Side-chain recognition between a minibinder and a HIRAN domain-containing protein

The target, from a HIRAN domain-containing protein: MSQMRTYIVGSVHHKGAREAIADLRTDEVLTLRREPHNQYDRNAVAVYDACGQMLGYIPRQDAPAVAKVLDLKLPAVAKCRAKGTTSVEINWETKQYEQQP

The starting binder, a helical protein of 94 residues: MRLRDLSREERFELLAELMSEVDVIARYIGDPEGAEEVYRALDRHRREGNDEEALEFLRRKLRRLIRIAERKGIEESAIREYERMLERLERLAQ

This is the structural model for those sequences.
Amino acid sequence: MSQMRTYIVGSVHHKGAREAIADLRTDEVLTLRREPHNQYDRNAVAVYDACGQMLGYIPRQDAPAVAKVLDLKLPAVAKCRAKGTTSVEINWETKQYEQQP
Amino acid sequence: MRLRDLSREERFELLAELMSEVDVIARYIGDPEGAEEVYRALDRHRREGNDEEALEFLRRKLRRLIRIAERKGIEESAIREYERMLERLERLAQ
Repeated sequence: MSQMRTYIVGSVHHKGAREAIADLRTDEVLTLRREPHNQYDRNAVAVYDACGQMLGYIPRQDAPAVAKVLDLKLPAVAKCRAKGTTSVEINWETKQYEQQP
Repeated sequence: MRLRDLSREERFELLAELMSEVDVIARYIGDPEGAEEVYRALDRHRREGNDEEALEFLRRKLRRLIRIAERKGIEESAIREYERMLERLERLAQ
């Protein structure tokens, strides 16, 4: 099990994102979506709430690790760390190939 | 709230987050050289931990980015948010 603490950035550029973030509850599950063709960052990972509202992106410094998890299709859960904030916790499983029976 | 009101760990995390936001602003308004400058400042702050230097950099950089955004005709609602962020940075510096 691996964990990263990160943030949602860029919400100012997405209509409705500020209001939706203000309504987030602690431990509310968030959806991560890869955008490999994003013109600004090939590692871009978009963040959505449960209603499908775009909230923003994973920061540039954290995006490569998160993008790799998503591209490898590892089971991952992203959630709001503290109600009404951009704070995000991402947990994922690592494959342990050498322990395969 | 001011930087001195925060723990050392809280200051480090807040400034890293604010620098990441300014990086996104720079890219959104089409200032890639400015975005790289911010990213290098983020890296320097992670290595050196100088919170006062990082805050001063952010204040100066965001002021410049707001002027660029105004010149380029970026939407008023976004510019108002950039101005609110600058006000927050000024309060942190008090």

The target site comprised strand residue Tyr7, loop residues Ile8 to Gly10 and helical Val12, His13 and Arg18, together with Tyr40, Thr86 and the stretch from Pro59 to Asp62. The binder met it with helices 1, 2 and 4. All structures and binding effects described here were computed rather than measured.

The first design combined E17V, I25N and Y39E, which were predicted to reduce affinity sharply. In the parent sequence (the best design so far), Glu17 had rested against target Tyr7, Ile25 had grazed target His13, and Tyr39 had covered target Arg60 and Gln61. The variant could not be placed reliably on the target, leaving the cause unresolved.

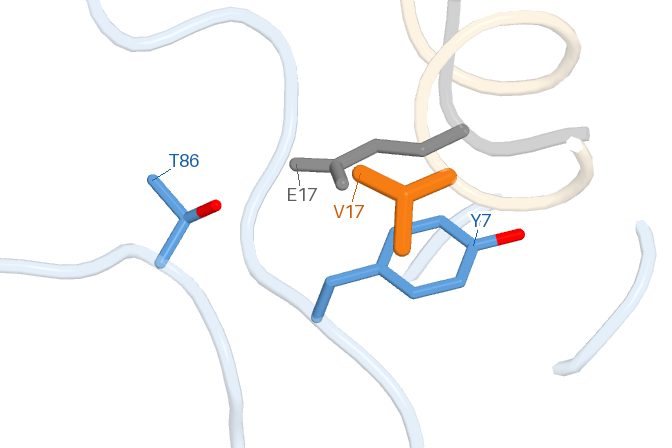
E17V beside target Tyr7 and Thr86, with the old side chain gray, the new one orange and target residues blue. Throughout, dashed lines are the polar contacts of just the one model drawn; some don't hold up in repeat predictions, and the text doesn't count them.

For V24A with E81T, the computed verdict was weaker binding. On helix 1, Ala24 still met target Val9 but no longer Gly10. On helix 4, Thr81 kept target Val12 but gave up the salt bridge to Arg18. Either loss could have mattered.

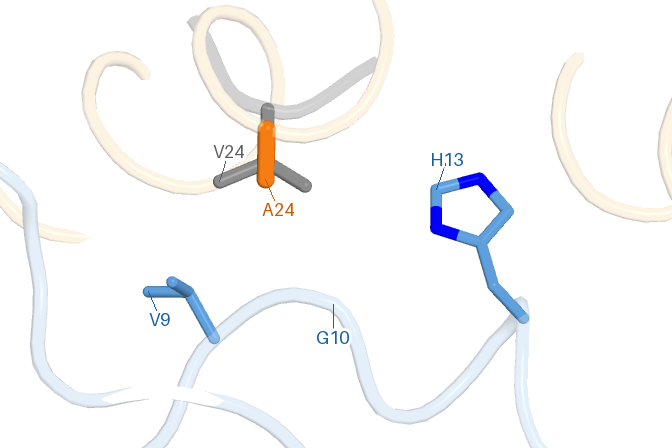
V24A beside target Val9, Gly10 and His13.

The D43S and A78L design was expected to bind more tightly, and it became the parent sequence. Position 43, on helix 2, had no stable target contact before or after. On helix 4, Ala78 had only brushed target His13, whereas leucine lay against both Val12 and His13, plausibly burying more nonpolar surface.

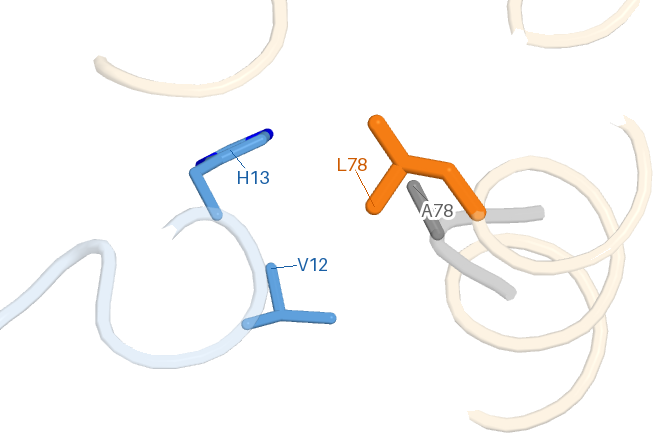
A78L beside target Val12 and His13.

The predicted effect of E81R with Y82F was strongly unfavorable. No dependable complex emerged, but the parent contacts suggested why: arginine put a positive charge where Glu81 had paired with target Arg18, and phenylalanine lacked the hydroxyl with which Tyr82 could hydrogen-bond to target His13.

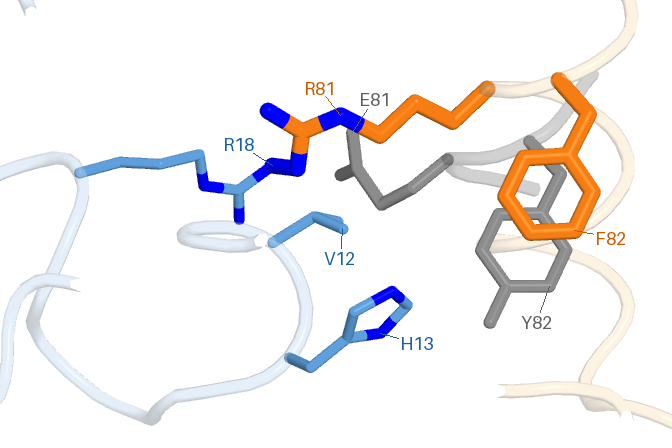
E81R and Y82F beside target Val12, His13 and Arg18.

With V24I, R27K and E36Q, modelled binding was down. Ile24 added a contact with target Tyr57, but Lys27 lost the arginine's hydrogen bond to the target Tyr40 backbone while keeping a positive charge near Arg60. Gln36, on helix 2, surrendered a salt bridge to that same target arginine, so the charge balance probably suffered.

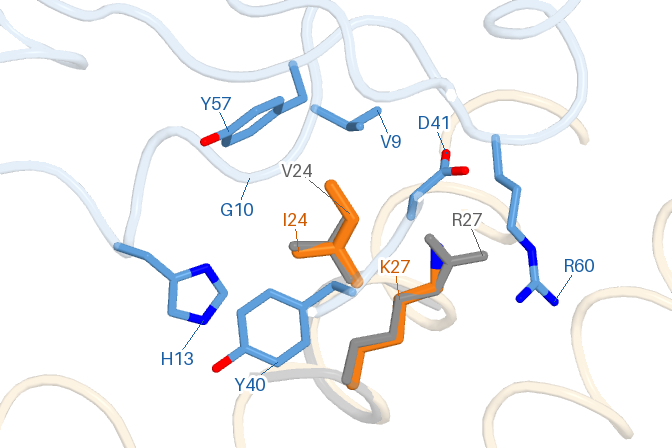
R27K and V24I amid target Val9, Gly10, His13, Tyr40, Asp41, Tyr57 and Arg60.

Incorporating D23E, Y28V and Y39F left predicted affinity about the same, and the parent sequence stood. The longer Glu23 formed a salt bridge with target Arg60, Val28 still met target His13, and Phe39 preserved the contacts with target Arg60 and Gln61. Small gains and losses may have cancelled.

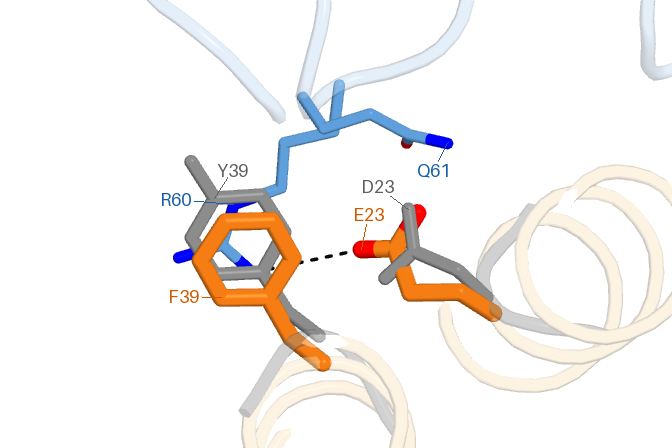
Y39F and D23E beside target Arg60 and Gln61.

The computed verdict on R27L with I68R was improved binding, and both mutations were kept. Leu27, on helix 1, still lay against target Tyr40 and Arg60, without the hydrogen bond to the former or the like charge beside the latter. Relief of repulsion was a likely benefit, although binder Glu36 lost its salt bridge. Position 68, on helix 3, made no lasting target contact, but an indirect contribution remained possible.

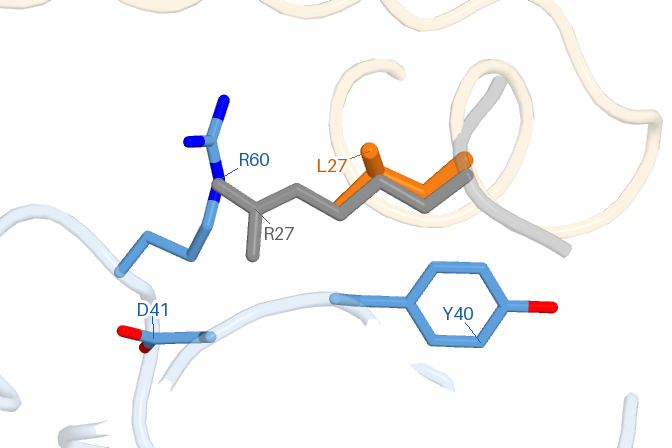
R27L beside target Tyr40, Asp41 and Arg60.

A design carrying L27I, R46M and E81S was expected to bind less tightly than its parent. Two salt bridges disappeared, from binder Arg46 to target Asp62 and from binder Glu81 to target Arg18. Ile27 also held target Tyr40 without reaching Arg60, so the cost could not be assigned to one mutation.

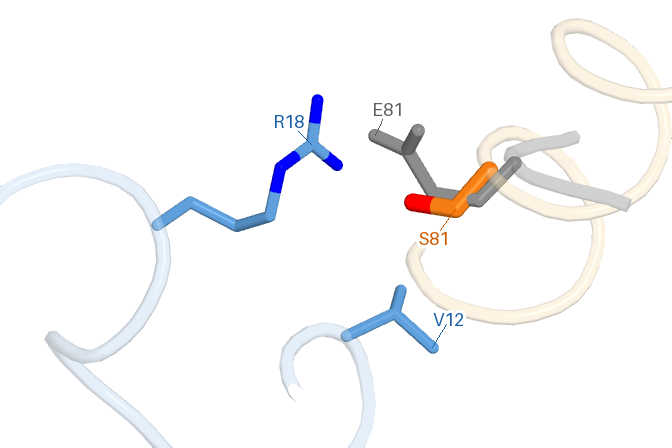
E81S beside target Val12 and Arg18.

S43N with L78A had an unfavorable predicted effect. Ser43 had by now acquired a hydrogen bond to target Gln61, which asparagine did not reproduce, and Ala78 fell short of target Val12 and His13. This again suggested a role for leucine's bulk without isolating it.

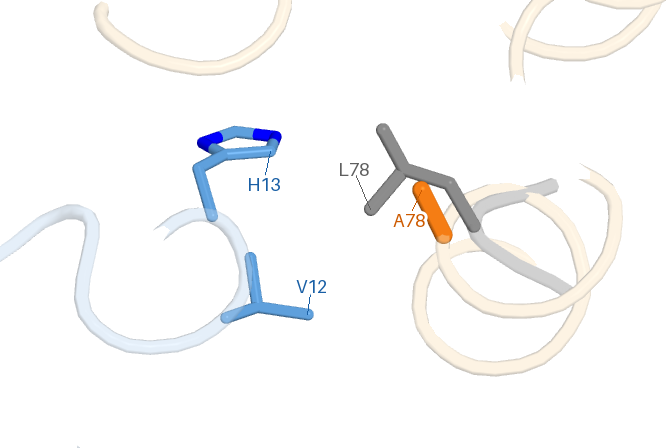
L78A beside target Val12 and His13.

For D23S with V24E, computed binding was far down. Ser23 abandoned the salt bridge to target Arg60. Glu24 stayed against target Val9 and Gly10, where its carboxylate probably shed water without finding a positive partner.

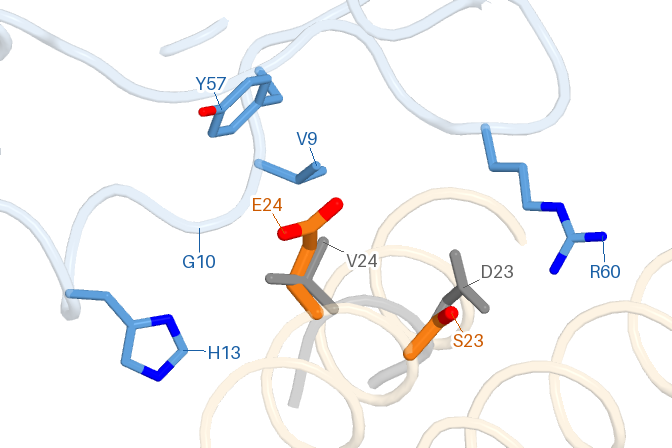
V24E and D23S amid target Val9, Gly10, His13, Tyr57 and Arg60.

Introducing D23E, Y28F and L42A was predicted to boost affinity, and all three entered the parent sequence. Glu23 kept the salt bridge to target Arg60 and added close side-chain contact, while binder Glu36 regained its own bridge to that residue. Phe28 retained target His13, and Ala42 largely withdrew from target Gln61. Since D23E had also appeared in a neutral design, any benefit from it apparently depended on the surrounding sequence.

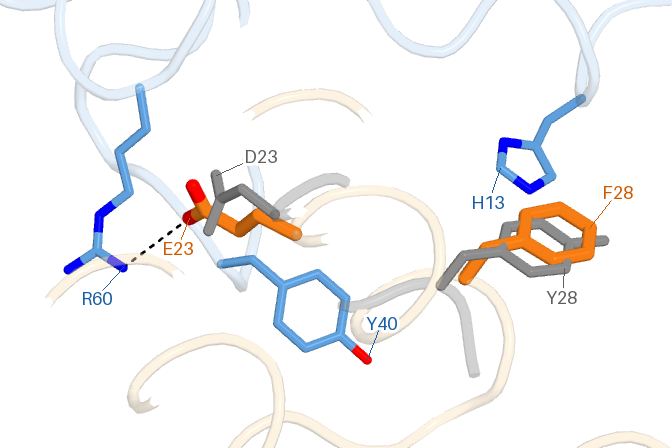
D23E and Y28F beside target His13, Tyr40 and Arg60.

The modelled verdict on I25L, A42R and Y82W was much weaker binding. Leu25 remained marginal to target His13, and Trp82 touched that histidine without tyrosine's hydrogen bond. Arg42 reached target Gln61, while binder Arg46 lost both Gln61 and Asp62, perhaps displaced by the new positive charge one helical turn away.

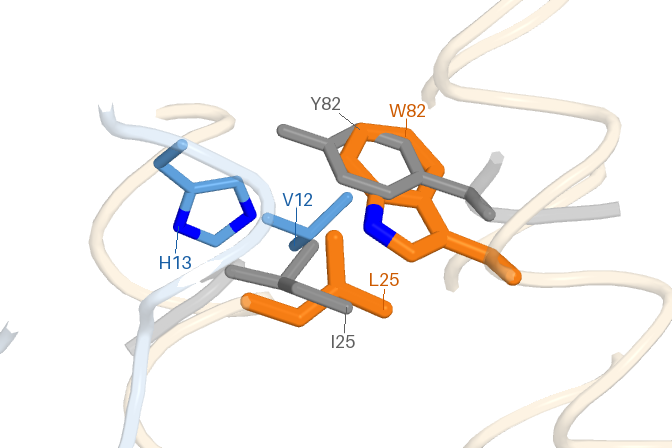
Y82W and I25L beside target Val12 and His13.

The E17H, S20T and E21D design was expected to bind far less tightly. His17 gained a hydrogen bond to the target Ile8 backbone, and Asp21 preserved the one to target Gly10. However, Thr20 lost target Val9, binder Ser43 lost its bond to target Gln61, and binder Arg84 approached target Arg18. These modest shifts did not readily explain so large a decline.

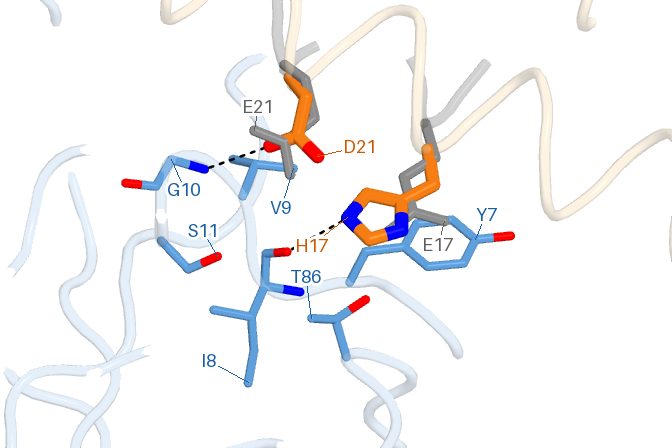
E17H and E21D amid target Tyr7, Ile8, Val9, Gly10, Ser11 and Thr86.

The computed effect of V24A, F28Y and S43D was unfavorable. Ala24 only skimmed target Gly10 and His13, while Tyr28 maintained the ring contact with that histidine. Asp43 lost the hydrogen bond to target Gln61, and binder Arg46 left target Gln61 and Asp62, possibly drawn toward the new carboxylate.

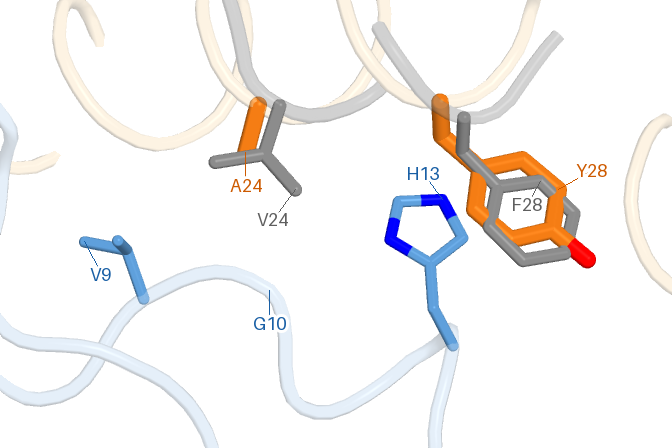
V24A and F28Y beside target Val9, Gly10 and His13.

With A16W, V24N and S43H, predicted binding fell steeply, and no trustworthy bound arrangement was found. Added bulk near target Tyr7, a polar group against target Gly10, or loss of the serine bond to target Gln61 could each have contributed.

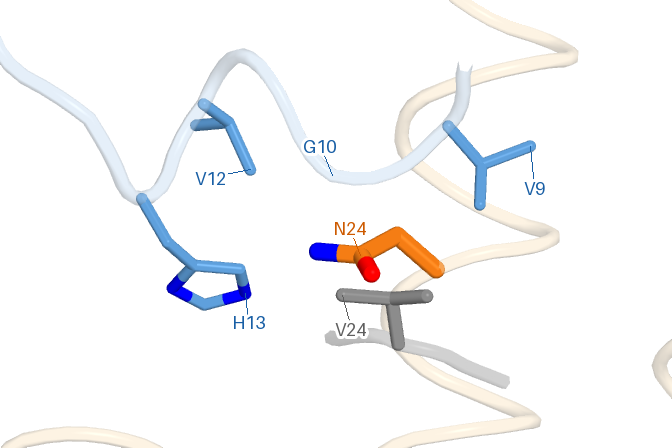
V24N beside target Val9, Gly10, Val12 and His13.

Incorporating E17Q and S20E was predicted to reduce affinity. Gln17 stayed on target Tyr7 but lost the hydrogen bond to Thr86. Glu20 exchanged target Val9 for Tyr7, Gln61 and a hydrogen bond to the Arg60 backbone, so a wider reach apparently did not offset the losses.

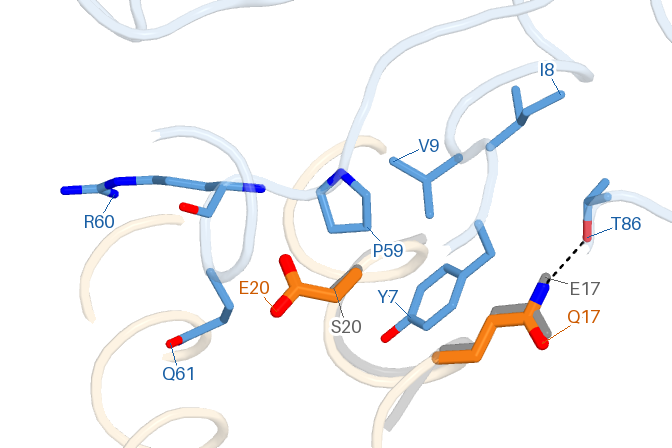
S20E and E17Q amid target Tyr7, Ile8, Val9, Pro59, Arg60, Gln61 and Thr86.

The best design overall carried D23E, R27L, Y28F, L42A, D43S, I68R and A78L. It was predicted to bind far better than the starting binder, through a confidently modelled interface.

Its sequence: MRLRDLSREERFELLAELMSEVEVIALFIGDPEGAEEVYRAASRHRREGNDEEALEFLRRKLRRLIRRAERKGIEESLIREYERMLERLERLAQ

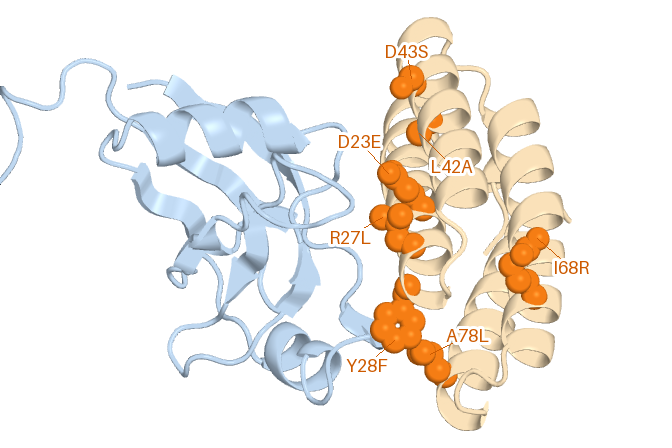
The final complex, with the target pale blue, the binder pale orange and side chains that differ from the start as orange spheres.

The predictions favored a binder with nonpolar contacts flanked by matched charges, although every preference was inferred from mutations made in groups. On helix 1, that meant valine at 24 against target Gly10, leucine at 27 against target Tyr40, and phenylalanine at 28 against target His13. Binder Glu17, the small Ser20 and Glu21 together engaged target Tyr7, Val9, Gly10, Pro59 and Thr86. On helix 4, Leu78 covered target Val12 and His13, and Tyr82 gave that histidine both a ring and a hydrogen bond.

For the polar residues, the predictions favored binder Glu23 and Glu36 opposite target Arg60, Glu81 opposite target Arg18, Arg46 opposite target Asp62, and Tyr39 and Ser43 at target Gln61. They disfavored designs that put positive charge near the target arginines, shrank positions 24 or 78, made position 24 polar, or gave up the hydrogen bonds from positions 17, 43 and 82.